The nanobody covered a surface of the phosphohistidine phosphatase SixA from Rhodospirillales where a helix lay beside a stretch of β-strand. The helix displayed leucine and methionine among polar side chains, and the strand ran from hydrophobic residues into a pair of glutamates. All structures and changes in binding described here came from computational prediction, and none was measured experimentally.

Target sequence: MSSMRLYLVRHGLALTKDENPDRPLSDQGQKDVKRMASFLGRAGVRVSRVIHSEILRAQQTAMHLSAVIGPGRIVEEMRDLKPSSRLDSLVQAASGWTEDTLVVGHDPFMSRITSFLTAGDANAGVIAFDPGAVVCLERDPIITDKGGHWTILWHMSPILLSA

Starting nanobody, numbered sequentially rather than by an antibody scheme: EVQLVESGGGLVQPGRSLTLSCAASGFSLSTYDVGWYRQAPGKQRELVAAILKGNPLYADSVKGRFTISRDNAKNSIYLQMNSLRPEDTALYYCAAQNTRRGISYWGQGTQVTVSS

Structure prediction before any mutation:
Amino acid sequence: MSSMRLYLVRHGLALTKDENPDRPLSDQGQKDVKRMASFLGRAGVRVSRVIHSEILRAQQTAMHLSAVIGPGRIVEEMRDLKPSSRLDSLVQAASGWTEDTLVVGHDPFMSRITSFLTAGDANAGVIAFDPGAVVCLERDPIITDKGGHWTILWHMSPILLSA
Amino acid sequence: EVQLVESGGGLVQPGRSLTLSCAASGFSLSTYDVGWYRQAPGKQRELVAAILKGNPLYADSVKGRFTISRDNAKNSIYLQMNSLRPEDTALYYCAAQNTRRGISYWGQGTQVTVSS
């Protein structure tokens, strides 16, 4: 009996619009994401699919992570992963996934989707995402009461890795 | 009909330079994210450099030594490789990707061998 793991990631620290209108990852954001990728790789984390929002900083974050924990994978863009997107597209997609998947997006969406999947309430505030932080969820293989249940297995912030 | 063709590989001594070229035919590169990947024997293919929506991104192992560029008028992608090391020995692939449409095109690769 294998459980599906979902890794929810907030993109790394990005430049401001004034610095660069495309808001790519900052040097610090790249460092943080690369450090996180190395940590996850050493811990044996591997994923079959890496998904990102259409926004450059999420794509860059996904590329760095995929290079280590999703080798050989082309990252995939998914709609409705922007900061204020509705949750239902990701909830629907994730209900059908059978292989471990990593999704890169934004706050408050990432906090809201995590709260919804675990507590059934998008506003429950169960987790705070620093830029580049990762939350690992595991789906209960027995679905009760109108959907799958997800448990937080762990949460890691780049701030903790720099110490 | 759609092709990416790499060229410019070869045998070089450590510390020397090479320029790889990748010519696209059958489609326009202008709407694609582009990149160079490499695969050494017995290893997985790894990202070397990419341009994502006009923003360059480099693997740590090549940062400061390699430069990716594109010329949309020539429908081509380039990789300038300076200060080559034996660990840069690999088959180098060019790729063009549109992740929104789920499209990836890959070249067949050009061999770079860095040895004394």

In the starting model, binder L47, L52, K53, N55 and L57 lay along target helix residues L56, Q59, Q60, M63 and H64, with binder D33 and K53 hydrogen-bonded to Q59. CDR3 residues Q97, T99 and R100 followed the target strand from I74 to E77. Each trial was built on and compared with the best design so far, termed the reference.

In trial 1, D33H+S104M was predicted to impair binding greatly. Binder D33 had hydrogen-bonded to target Q59, while S104 only grazed target I74. The variant could not be placed reliably, so its contacts were unknown. Either larger side chain may have crowded the interface, and the starting design remained the reference.

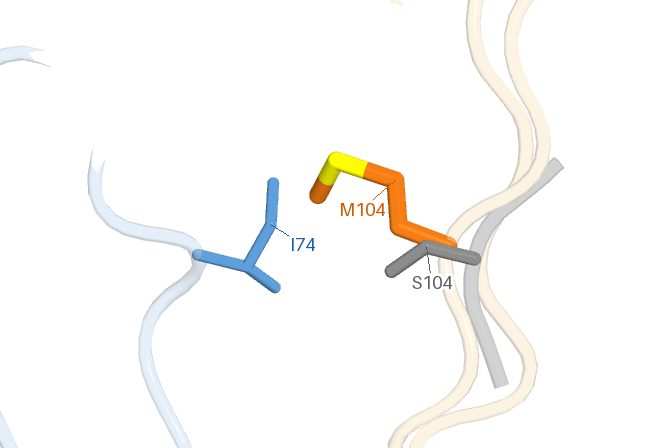
Binder S104M near target I74, overlaid on the reference pose, with the old side chain in gray, the new in orange and the target in blue. Here and below, any dashes link polar atoms that lie close in one sampled model; the discussion ignores those that don't recur across predictions.

Trial 2 introduced Y32F+N55H+R100S, which was predicted to improve binding and became the reference. In CDR2, H55 kept the packing against target P24 and L56 and added a hydrogen bond to target D22, whose carboxylate is a natural partner for an imidazole NH. Binder S100 gave up the arginine's salt bridge with target E77, and position 32 made no consistent contact before or after. The new hydrogen bond was a plausible contributor, although no mutation was isolated.

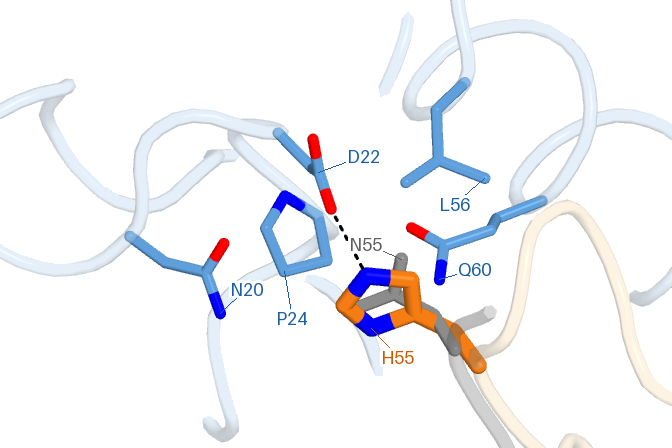
Binder N55H with target N20, D22, P24, L56 and Q60.

For L52I+K53F+Q97L, trial 3, binding was predicted to be severely impaired, and the variant was dropped. Binder L52 had rested on target Q59, Q60 and M63, K53 had hydrogen-bonded to target Q59, and Q97 to the backbone of target V75. No dependable pose emerged. Phenylalanine and leucine side chains cannot form those hydrogen bonds, which offered one possible explanation.

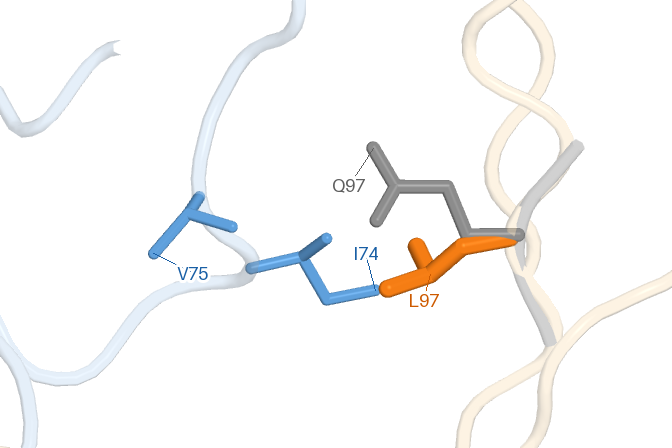
Binder Q97L beside target I74 and V75, overlaid on the reference pose.

In trial 4, D33G+T99N was predicted to improve binding greatly, and both mutations were carried forward. Binder T99 had contacted only target E77. N99 hydrogen-bonded to target H52, packed against H52, V75 and E76, and formed a backbone-to-backbone hydrogen bond with E77, as paired strands do. Binder G33 lost the bond to target Q59. The framework also engaged, with Y37 against target A67 and Q44 reaching target V68 and the S38 backbone, although the salt bridge from binder D60 to target K34 disappeared. These distant changes suggested that the nanobody had settled differently, an effect attributable to neither mutation alone.

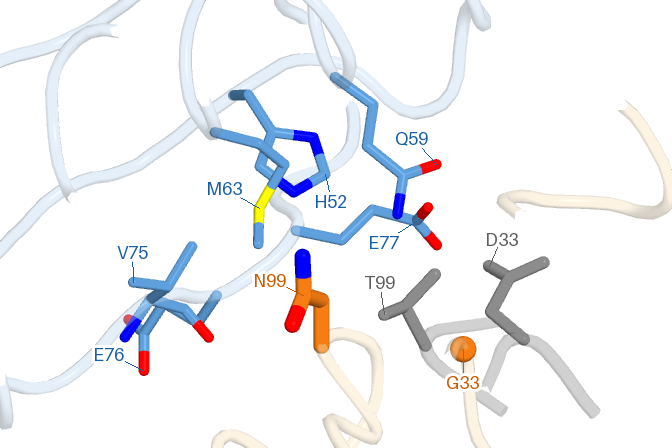
Binder T99N and D33G with target H52, Q59, M63 and V75 to E77.

Trial 5, L52N+Q97W+S104Y, was predicted to impair binding sharply and was discarded. Binder L52 had packed against target Q59 and Q60, whereas Q97 and S104 had made only glancing contacts. With no reliable placement for the variant, the cause was uncertain. Loss of hydrophobic surface at position 52 and the bulk of two new aromatic side chains were both candidates.

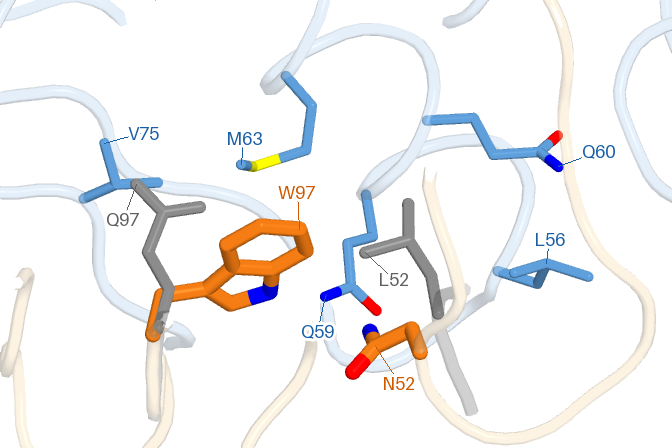
Binder L52N and Q97W near target L56, Q59, Q60, M63 and V75, overlaid on the reference pose.

The L52Q+Q97V pair of trial 6 was predicted to impair binding greatly, leaving the reference unchanged. Binder Q52 hydrogen-bonded to target Q59 and touched M63 but no longer packed against Q60, while its neighbor K53 lost its own bond to Q59. Binder V97 scarcely reached target V75. A polar residue at position 52 may thus have traded one hydrogen bond for another while being more costly to bury.

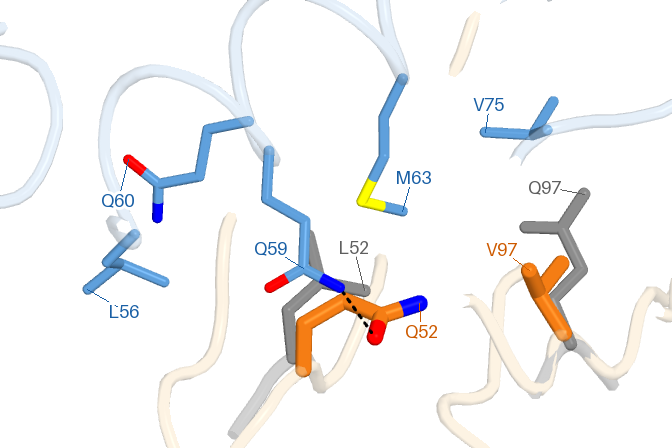
Binder L52Q and Q97V with target L56, Q59, Q60, M63 and V75.

Trial 7 tested L57M+S100R, which was predicted to impair binding and was not kept. Binder M57 retained the leucine's contacts with target Q60 and H64 and added M63. Binder R100 lay against target E77 without its original salt bridge and approached the like charge of target R79. Binder R45 similarly neared target R73, and the Y37 and Q44 framework contacts were lost. Repulsion and poorer seating may have outweighed the added contacts.

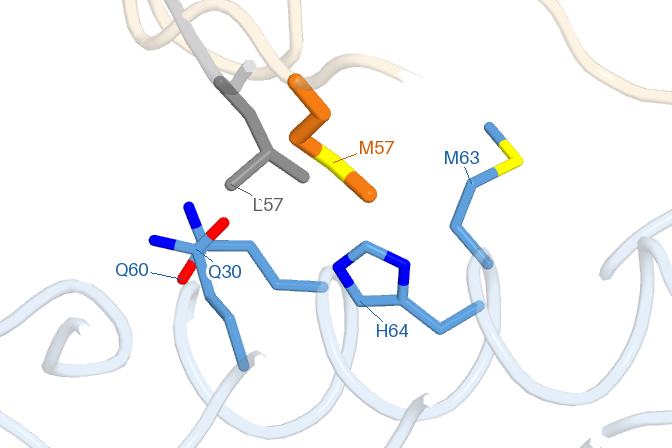
Binder L57M with target Q30, Q60, M63 and H64.

With Y58S+G102N+S104D in trial 8, predicted binding was greatly impaired, and the reference stood. Binder D104 gained a salt bridge with target R73, but S58 lacked the backbone hydrogen bond that Y58 had made to target Q30, and N102 lost the glycine's faint contact with the strand. The framework contacts of Y37 and Q44 again vanished. A peripheral ion pair apparently could not compensate for these losses.

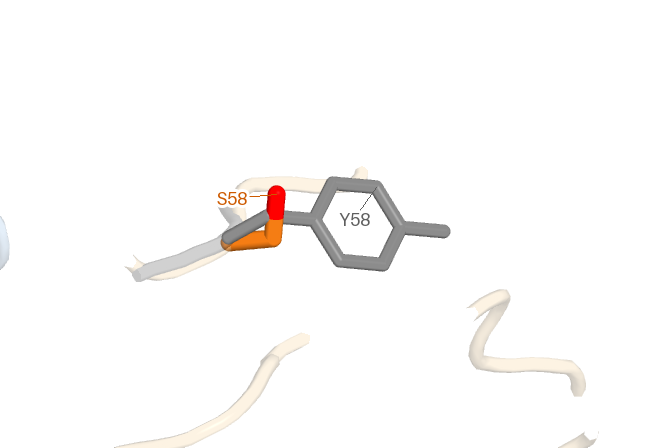
Binder Y58S, with the reference binder overlaid on the new pose and no target residue near enough to be drawn.

In trial 9, Q97L+N99T was predicted to leave binding essentially unchanged, so it was not adopted. Binder L97 packed against target M63 and V75, which glutamine had only brushed. Binder T99 reproduced the asparagine's contacts, including the hydrogen bonds to target H52 and the E77 backbone. The arrangement from trial 4 therefore did not require asparagine, and another small polar side chain seemed to serve.

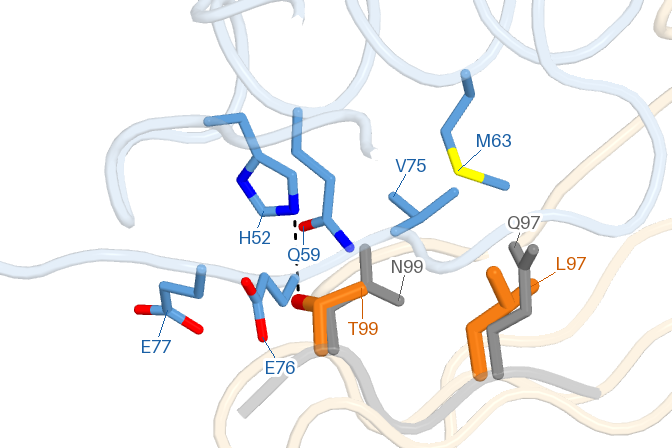
Binder N99T and Q97L with target H52, Q59, M63 and V75 to E77.

Trial 10 combined L57M+Q97L, which was predicted to impair binding severely and was rejected. The nanobody shifted: M57 contacted target M63 and H64 but left Q60, and L97 lay against target I74. Binder Q44 moved to target P71, and Y37 parted from target A67. Because Q97L had been tolerated in trial 9 and both L57M variants fared poorly, methionine was the likelier cause, though it was never tested alone.

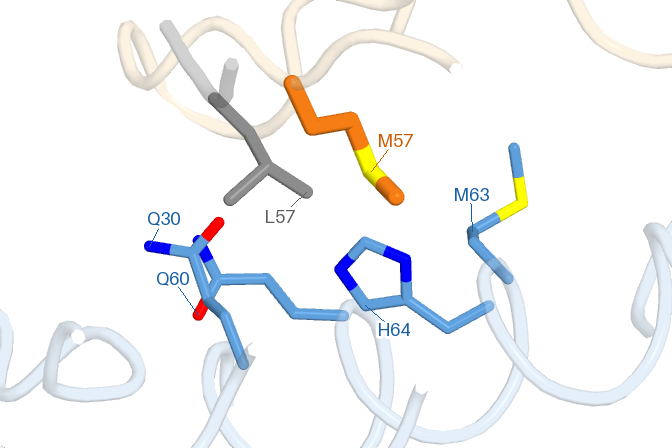
Binder L57M among target Q30, Q60, M63 and H64.

L52T+N99K, in trial 11, was predicted to impair binding greatly and was set aside. The variant had no trustworthy pose. Binder N99 had fitted against target H52 and the strand, where a long, charged lysine may have lacked room despite the nearby glutamates. The shorter threonine at position 52 may also have covered target Q59 and Q60 less well.

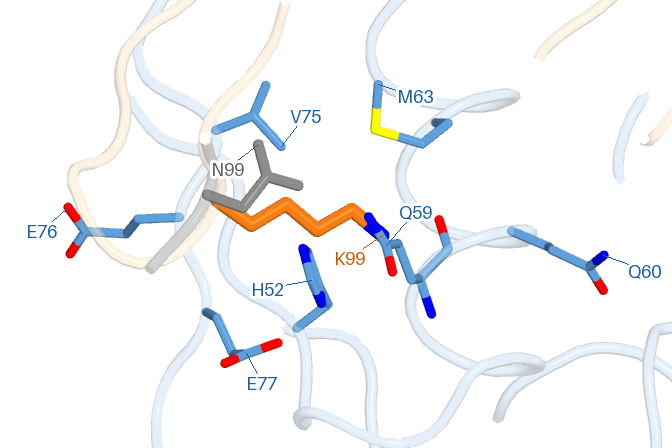
Binder N99K near target H52, Q59, Q60, M63 and V75 to E77, overlaid on the reference pose.

In trial 12, L57Q+N99R was predicted to impair binding strongly, and the reference was retained. Again no reliable placement was found. Glutamine replaced the leucine that had covered target Q60 and H64, and arginine replaced the asparagine bonded to target H52. Trials 11 and 12 together suggested that position 99 disfavored long cationic side chains, although each had also removed a CDR2 leucine.

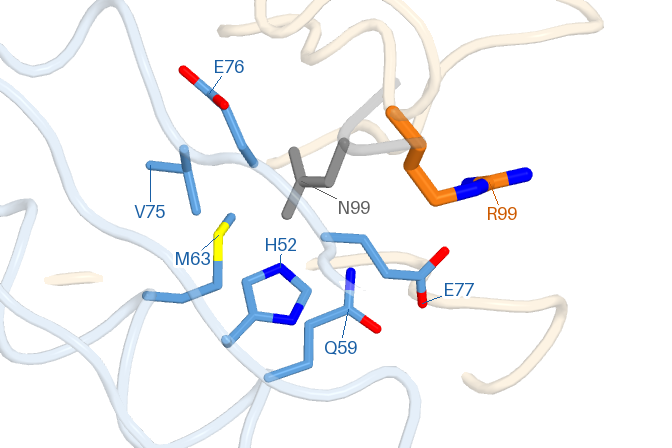
Binder N99R with target H52, Q59, M63 and V75 to E77.

Trial 13 introduced L52I+Q97F+N99T, which was predicted to improve binding and became the reference. Binder I52 extended the leucine's packing on target Q59 and Q60 to L56 and M63. Binder F97 rested against target M63, an aromatic–methionine pairing that is often favorable, and T99 kept the strand and H52 contacts while adding a hydrogen bond to target Q59. Since N99T had been part of a neutral pair, fuller hydrophobic coverage of the helix was the likelier source of the gain. The result also suggested that L52I alone did not explain trial 3.

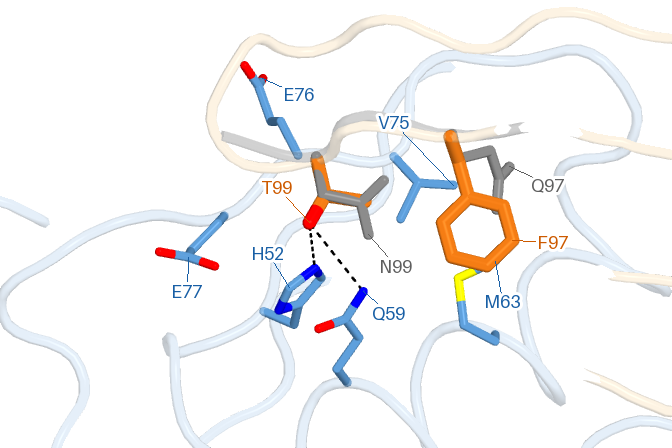
Binder N99T and Q97F with target H52, Q59, M63 and V75 to E77.

In trial 14, L57N+F97Y was predicted to impair binding and was not carried forward. Binder N57 hydrogen-bonded to target H64 in place of the leucine's packing against Q60 and H64. Binder Y97 kept target M63 and reached I74, while T99 lost its bond to target Q59. As the aromatic contact survived, the loss of leucine packing seemed the more probable cause.

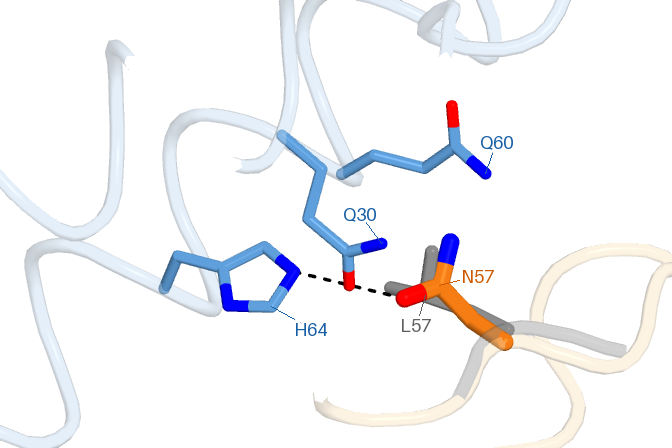
Binder L57N with target Q30, Q60 and H64.

Trial 15, G33D+H55T, was predicted to improve binding, and both mutations were kept. The restored binder D33 hydrogen-bonded to target Q59, while T99 gave up its bond to that residue. Binder T55 packed against target L56 just as H55 had, the histidine having already lost its bond to target D22. A carboxylate may have been the better partner for the Q59 amide, though the two mutations were not separated.

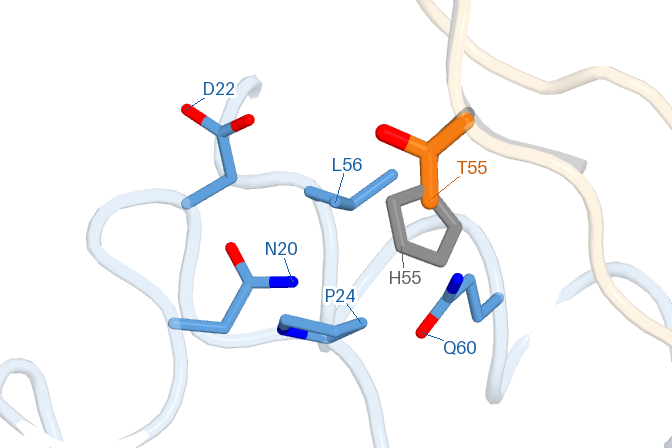
Binder H55T with target N20, D22, P24, L56 and Q60.

The design from trial 15 was the best overall: EVQLVESGGGLVQPGRSLTLSCAASGFSLSTFDVGWYRQAPGKQRELVAAIIKGTPLYADSVKGRFTISRDNAKNSIYLQMNSLRPEDTALYYCAAFNTSRGISYWGQGTQVTVSS

It differed from the start by Y32F+L52I+N55T+Q97F+R100S and was predicted to bind far better, with a confidently modelled interface. Both mutations of trial 4 had reverted, yet the strand pairing and framework contacts that appeared with them persisted.

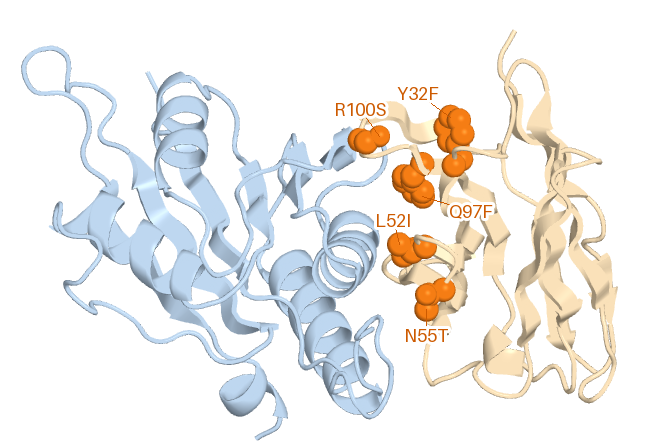
The final complex, with the target in pale blue, the binder in pale orange and side chains that differ from the start as orange spheres.

Overall, the predictions favored hydrophobic cover for the target helix: isoleucine or leucine at binder position 52, leucine at 57, and phenylalanine at 97 against target M63. They favored hydrogen-bonding partners for target Q59, supplied by binder D33 and K53, the latter also forming a salt bridge with target E77. Position 99 suited a small polar residue, threonine or asparagine, that bonded to target H52 while its backbone paired with E77. The better designs also kept binder Y37 and Q44 against the target and the Y58 backbone bonded to target Q30. The predictions disfavored variants with polar residues at 52 or 57, methionine at 57, or lysine or arginine at 99, although all these preferences were inferred from mutations made in combination.